Interviewer: The site on this TM2 domain-containing protein from Parabacteroides poses two chemical problems at once. One patch mixes acidic side chains with nonpolar ones, while the other is greasy and rich in aromatic rings. A 74-residue minibinder meets the mixed patch with its first helix and the greasy one with its second and third.

The target sequence is: MEADKVDKFLLANESKFPEYEIPIHRLLNFTPEQELILETTRFKRPGMILLVSIFFGTLGIDRFLTGDIVKGIIKLLTGGGLGIWWLADWFMITGVAKRKNMEKLNQIINI

The starting binder is: PPSEEELEERLKRRIEERKREIIESPEPIIFLFKTKAIILYSHIFFYFLYLKYPSPAILILEFIFHLIVLLAIL

Folding the sequences together gives this model.
Amino acid sequence: MEADKVDKFLLANESKFPEYEIPIHRLLNFTPEQELILETTRFKRPGMILLVSIFFGTLGIDRFLTGDIVKGIIKLLTGGGLGIWWLADWFMITGVAKRKNMEKLNQIINI
Amino acid sequence: PPSEEELEERLKRRIEERKREIIESPEPIIFLFKTKAIILYSHIFFYFLYLKYPSPAILILEFIFHLIVLLAIL
């Protein structure tokens, strides 16, 4: 992948990933197939998911948005773990979202 | 075209600038904390209200209140 494209990707998306975990060396060595997949991939927005977690987190919607469907269902059925899980997610859900994004990026890297 | 080292330096600089901005201008963090407190207190209020008046209308009212607060922030 061209260095200019890597810089544009980082500028737009670096806040969506855990700090200092994006492998720039690997991005520079992307094949055209990996580049195409990366350009069509949408990463989760941790800030939006946090907003959803604050207002509607007792319904488990924040966990559905991170792709944790089973945890979202359990969270809904337990009323956000009687509020305890909901409150804990206010501090954890952005990290969960960033980790899921890193997992998706790693899948592209390992093609 | 930037080198790998320049890309890493740009990334590091942007992260450090964002952290510095939070320290120097914490108003967005204070607003977020106040919003969390308001939502927590309102949820507790509606929970006790539902215990006293167990009706689906209370749950709907709570949802509408939180939606209105969200839209007012946006």
């Amino acid at each position: 992948m061209e260095a200019d494209k890597v810089d544009k990707f980082l500028l737009a998306n670096e806040s969506k990933f855990p700090e200092y975990e994006i492998p720039i060396h690997r991005l520079l060595n992307f094949t055209p197939e990996q580049e195409l997949i990366l350009e069509t991939t949408r990463f989760k927005r941790p800030g939006m998911i946090l907003l959803v977690s604050i207002f509607f987190g007792t319904l488990g919607i924040d966990r559905f948005l991170t792709g944790d469907i089973v945890k979202g269902i359990i969270k809904l059925l337990t009323g956000g773990g009687l509020g305890i899980w909901w409150l804990a997610d206010w501090f954890m859900i952005t990290g969960v979202a960033k980790r899921k994004n890193m997992e998706k990026l790693n899948q592209i890297i390992n093609i | 075209p930037p080198s790998e080292e320049e890309l890493e330096e740009r990334l590091k600089r942007r992260i450090e600038e964002r952290k510095r901005e939070i320290i120097e201008s914490p108003e967005p963090i204070i607003f977020l904390f106040k919003t969390k407190a308001i939502i927590l207190y309102s949820h507790i209020f509606f929970y006790f209200l539902y215990l006293k008046y167990p009706s689906p209308a209370i749950l709907i009212l709570e949802f509408i209140f939180h939606l209105i607060v969200l839209l007012a922030i946006l």

What kind of evidence do we have?

Designer: Nothing here comes from an assay; the structures and all effects on binding are a model's predictions.

Interviewer: The first step combines the binder mutations L11→Y and L70→F. What happens?

Designer: Binder L11 starts against target E14, and L70 against target L51, F55 and F56. The pair is expected to help greatly and becomes the running best. Y11 reaches target L10, E14, Y20, I22 and I24, hydrogen bonding to the backbone of Y20, E21 and I22. F70 adds target V52, and binder R14 gains a salt bridge to target E14. Both rings probably fill space better, though their contributions can't be separated.

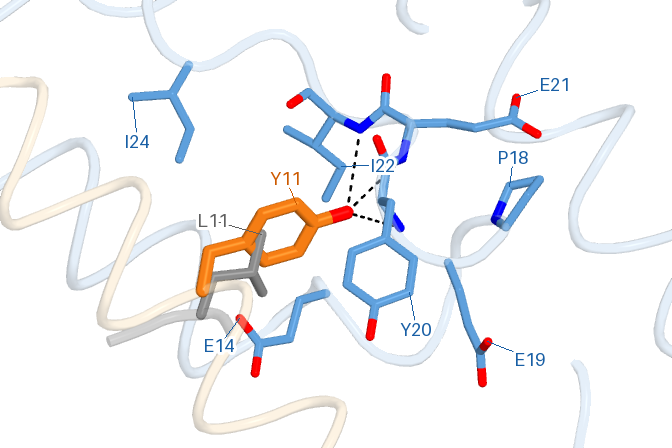
L11→Y near target E14, Y20, E21, I22 and I24, with the old side chain gray, the new one orange and target residues blue. In every panel, a dashed line is a polar contact in that particular model; the description keeps to bonds found in a majority of the models.

Interviewer: On that design, what about E16→K, K36→M and L59→P?

Designer: E16 hydrogen bonds to target Y20, K36 lies against target I54 and W90, and binder L59 has no lasting contact. Together the mutations are expected to help, so all three carry forward. K16 only grazes Y20, M36 keeps the same partners, P59 stays unengaged, and binder H66 gains a hydrogen bond to the backbone of target F55. Removing a charge from greasy surroundings at 36 is one plausible reason.

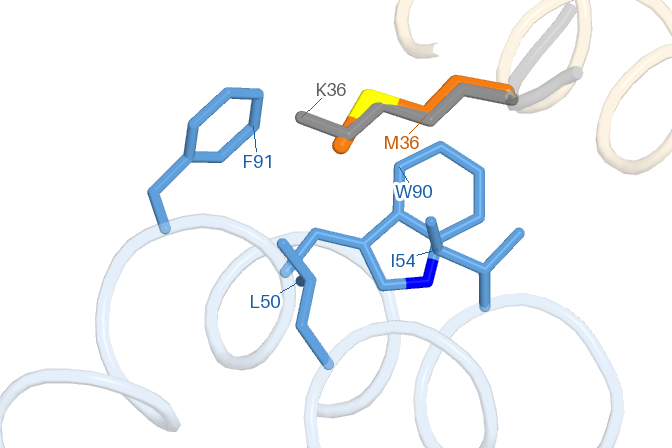
K36→M beside target L50, I54, W90 and F91.

Interviewer: How does R18→N fare?

Designer: R18 rests on target E14 and forms a salt bridge with it. This mutation is expected to hurt, so arginine stays. N18 makes no stable contact, presumably because it is too short and lacks the positive charge.

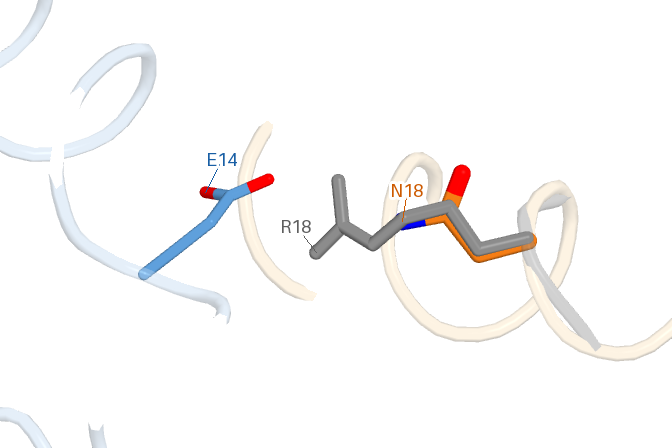
R18→N beside target E14.

Interviewer: And R18→W with L40→F and F70→I?

Designer: R18 pairs with target E14, L40 touches target L87, and F70 covers target L51, F55 and F56. The combination is expected to hurt badly and is dropped. The binder can no longer be placed reliably, so there are no new contacts to interpret. Disturbing both patches at once may be too much.

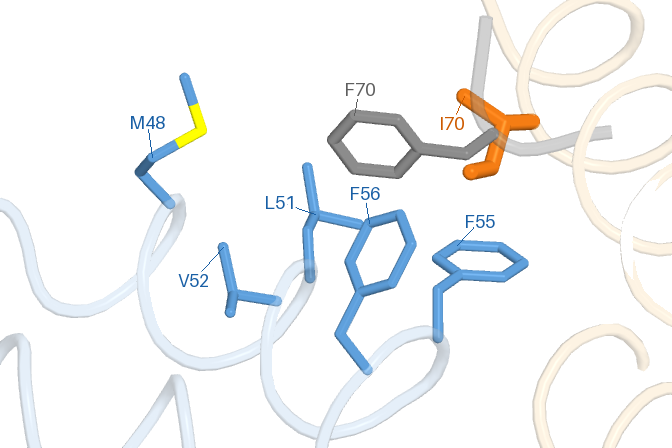
F70→I with target M48, L51, V52, F55 and F56.

Interviewer: What does F70→S do alone?

Designer: It replaces the ring lying across target L51, F55 and F56, and is expected to hurt severely. S70 retains only F55. A small polar side chain probably leaves this greasy surface uncovered, and the running best keeps phenylalanine.

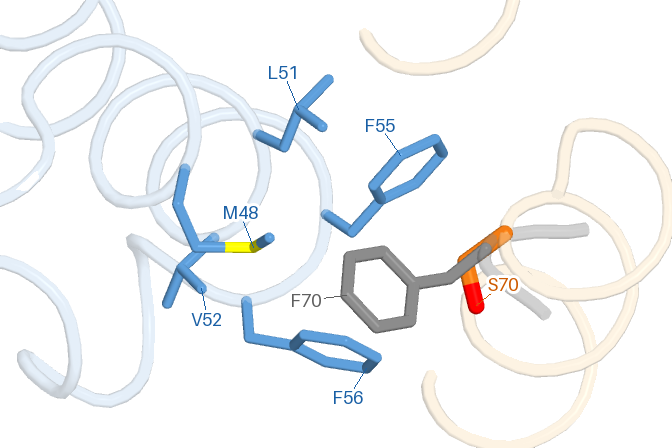
F70→S with target M48, L51, V52, F55 and F56.

Interviewer: The next step pairs F33→W with L67→Y.

Designer: F33 just brushes target F91, while L67 touches target F56. These mutations are expected to hurt, and neither is kept. Binder W33 and M36 now both rest on F91, and Y67 still meets F56. The contacts don't explain the loss; touching more of the target need not improve a design.

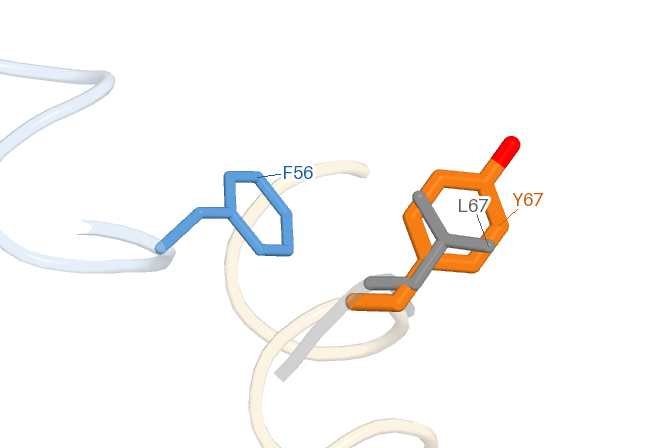
L67→Y beside target F56.

Interviewer: What about M36→I together with I39→V?

Designer: M36 sits against target I54 and W90, and I39 against target I54, F55 and W86. This step is expected to hurt a great deal, leaving the running best unchanged. Both new residues keep those partners, but their neighbours shift. Binder L32 loses target L50, L40 trades target L87 for W86, and H66 loses its hydrogen bond to the target backbone. Shorter side chains may seat the second helix differently.

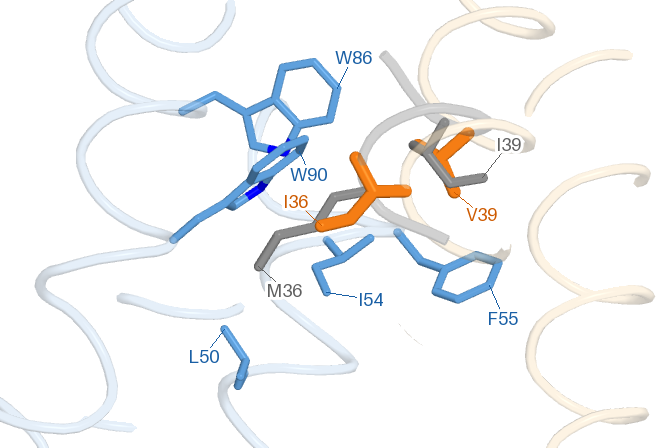
M36→I and I39→V among target L50, I54, F55, W86 and W90.

Interviewer: Suppose the mutations are I15→G, M36→I and F70→V.

Designer: I15 touches target E19 and Y20, M36 target I54 and W90, and F70 target L51, F55 and F56. The trio is expected to hurt heavily and is set aside. No dependable bound arrangement emerges. Glycine could loosen the first helix and valine offers less surface than phenylalanine, but no single mutation can take the blame.

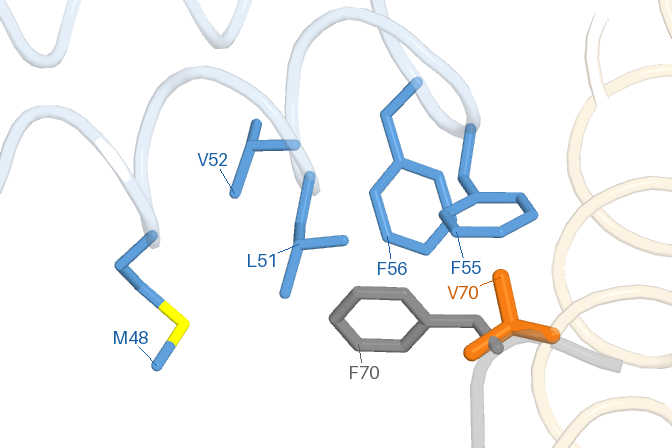
F70→V with target M48, L51, V52, F55 and F56.

Interviewer: How do E4→S and L7→I compare with the running best?

Designer: E4 lies against target H25 and L28, and L7 nestles among target A3, V6, D7, I24 and L28. Little change is expected, and the pair is not adopted. S4 only skims its partners, I7 keeps just A3 and I24, and binder I73 picks up target L51. The lost contacts apparently contribute little.

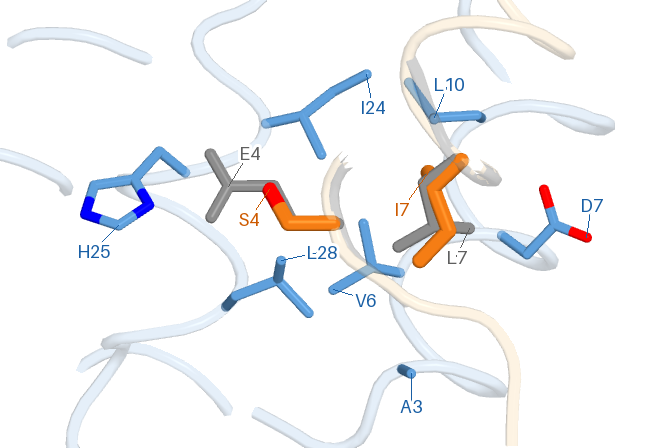
E4→S and L7→I near target A3, V6, D7, I24, H25 and L28.

Interviewer: And L7→I alongside Y11→R and M36→K?

Designer: L7 occupies that same niche, Y11 hydrogen bonds to the target loop from Y20 to I22, and M36 meets target I54 and W90. The set is expected to hurt, so it goes no further. I7 again keeps target A3 and I24, and K36 has methionine's partners. R11 retains only the hydrogen bond to I22 and forms a salt bridge with target E14, while binder R14 loses its own. The arginines may compete, and restoring a charge at 36 may also cost something.

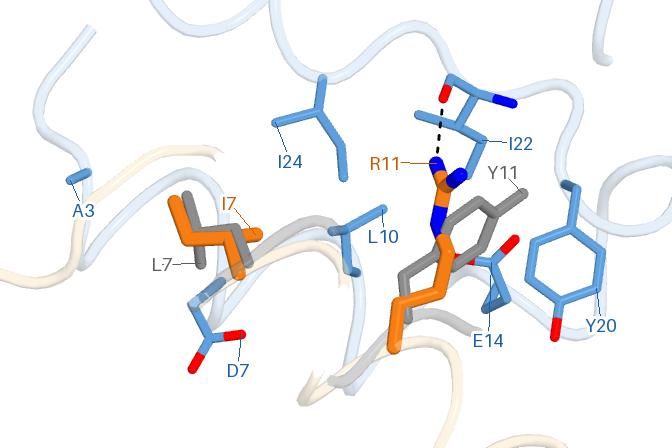
Y11→R and L7→I near target A3, E14, Y20, I22 and I24.

Interviewer: What comes of L7→R, Y11→M and F70→L?

Designer: Beforehand, L7 sits by target V6, I24 and L28, Y11 holds the target loop, and F70 covers target L51, F55 and F56. This step is expected to hurt sharply and is discarded. The binder's placement becomes uncertain. Methionine lacks tyrosine's hydroxyl and arginine brings charge into a largely nonpolar spot, either of which could contribute, as could losing the ring at 70.

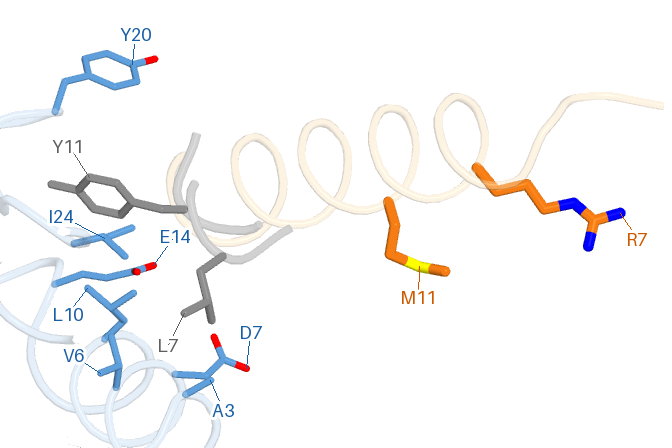
Y11→M and L7→R, laid onto the earlier design's pose, near target V6, D7, L10, E14, Y20 and I24.

Interviewer: What about E62→S?

Designer: E62, on the third helix, has no lasting contact with the target. The mutation is expected to help and joins the running best. S62 makes no steady contact either, but the interface nearby adjusts. Binder H43 takes over from H66 in hydrogen bonding to the backbone of target F55, H66 settles against target F56, and binder L40 replaces I39 against target W86. The benefit looks indirect, and its cause is unclear.

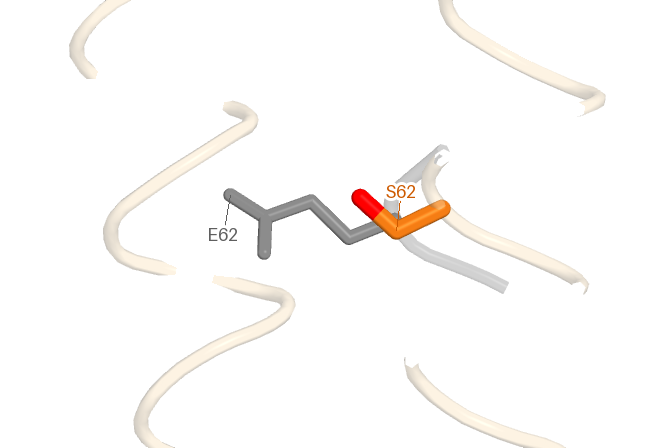
E62→S, with no target residue close enough to be drawn.

Interviewer: With S62 in place, how does M36→W do?

Designer: M36 still rests against target I54 and W90. Tryptophan there is expected to hurt considerably, so methionine remains. W36 keeps W90 but exchanges I54 for target L87. Binder L32, T35 and I73 lose target L50, F55 and L51, respectively. The bulky, rigid ring probably pushes the surfaces apart where a flexible chain can fit between them.

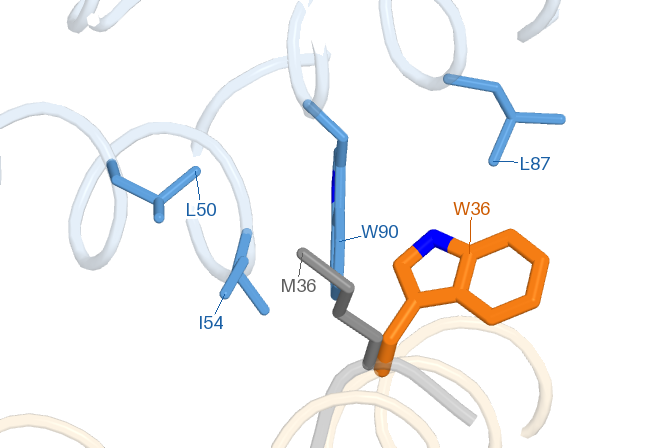
M36→W among target L50, I54, L87 and W90.

Interviewer: Next come E4→H and K19→N.

Designer: E4 touches target H25 and L28, with a hydrogen bond to H25, and K19 forms a salt bridge with target E19. The pair is expected neither to help nor to hurt appreciably, so the running best stands. H4 lies against target I24, H25 and L28, and N19 hydrogen bonds to E19. Each may be a fair substitute for what it replaces.

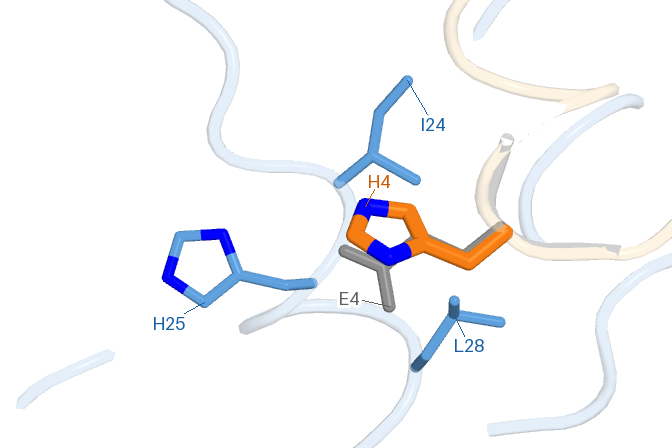
E4→H beside target I24, H25 and L28.

Interviewer: What does L7→R do by itself?

Designer: L7 is surrounded by target A3, V6, D7, I24 and L28. Arginine is expected to hurt greatly and is not kept. The model finds no trustworthy placement for the binder. Despite the nearby acid, this niche is mostly nonpolar and probably cannot accommodate a long, charged side chain.

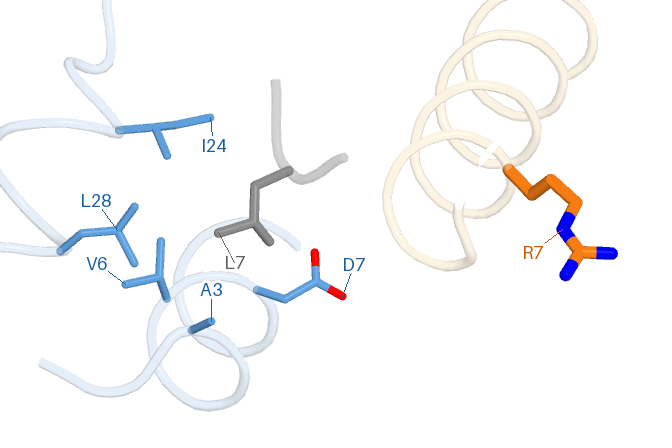
L7→R, laid onto the earlier design's pose, among target A3, V6, D7, I24 and L28.

Interviewer: And E8→D with R10→L?

Designer: E8 leans on target I24, and R10 forms a salt bridge with target D7. Changing both is expected to hurt badly, so both stay as they are. Neither replacement holds a contact, and binder R14 also loses its salt bridge to target E14. Lost charge pairing is a likely cause, though aspartate's shorter reach and weaker preference for helices could matter too.

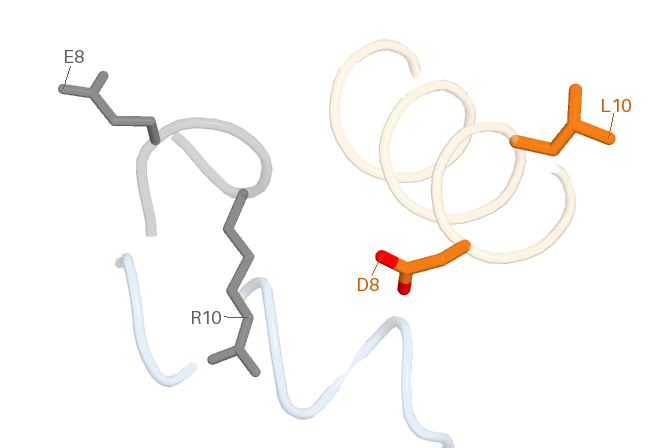
E8→D and R10→L, with the old binder laid onto the new pose and no target residue close enough to be drawn.

Interviewer: How about L7→I alone?

Designer: Leucine again starts among target A3, V6, D7, I24 and L28. The swap is expected to make essentially no difference, and L7 stays. I7 touches only A3 and I24, which suggests that nonpolar character matters more here than exact shape.

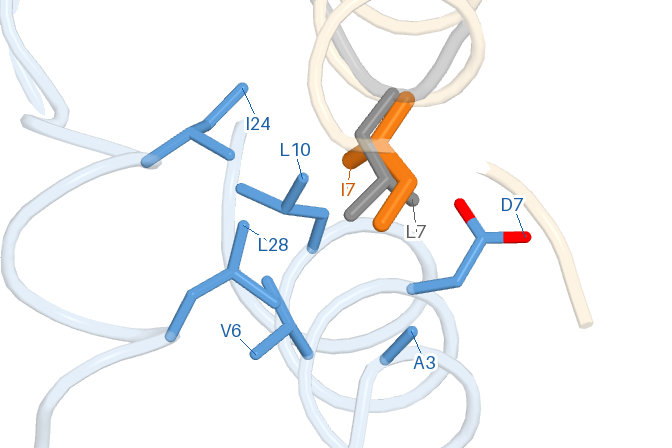
L7→I among target A3, V6, D7, L10, I24 and L28.

Interviewer: Which variant ranks highest overall?

Designer: The one carrying L11→Y, E16→K, K36→M, L59→P, E62→S and L70→F. It is predicted to be far better than the start, and its interface is modelled with confidence.

Its sequence is: PPSEEELEERYKRRIKERKREIIESPEPIIFLFKTMAIILYSHIFFYFLYLKYPSPAIPILSFIFHLIVFLAIL

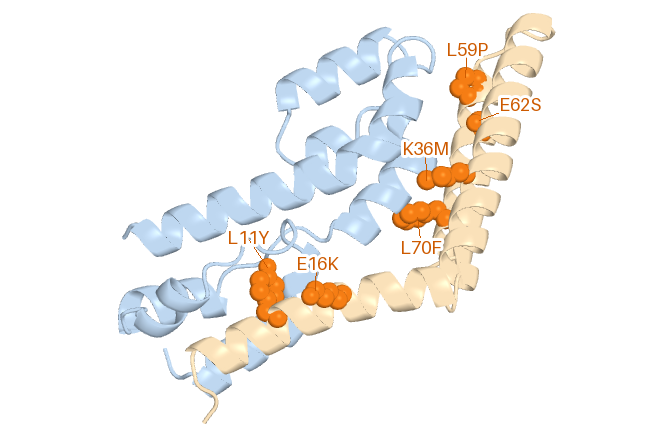
The whole final complex, with the target pale blue, the binder pale orange and side chains that differ from the start as orange spheres.

Interviewer: So what does this target want from a binder?

Designer: At the mixed patch, the predictions favor leucine or isoleucine at binder position 7, and tyrosine at 11 to hydrogen bond with the target loop. They also favor arginines at 10, 14 and 18 facing target D7 and E14. Binder positions 4 and 19 appear more forgiving.

At the greasy patch, they favor flexible methionine at 36 against target I54 and W90, and phenylalanine at 70 across target L51, V52, F55 and F56, with binder I39, L40 and H43 extending the contact. Just off the interface, serine is preferred to glutamate at 62.

They argue against arginine at 7, a bulky ring at 36 and a small polar residue at 70. They also disfavor shortening 36 and 39 together, or giving up the arginines that pair with the target's acids.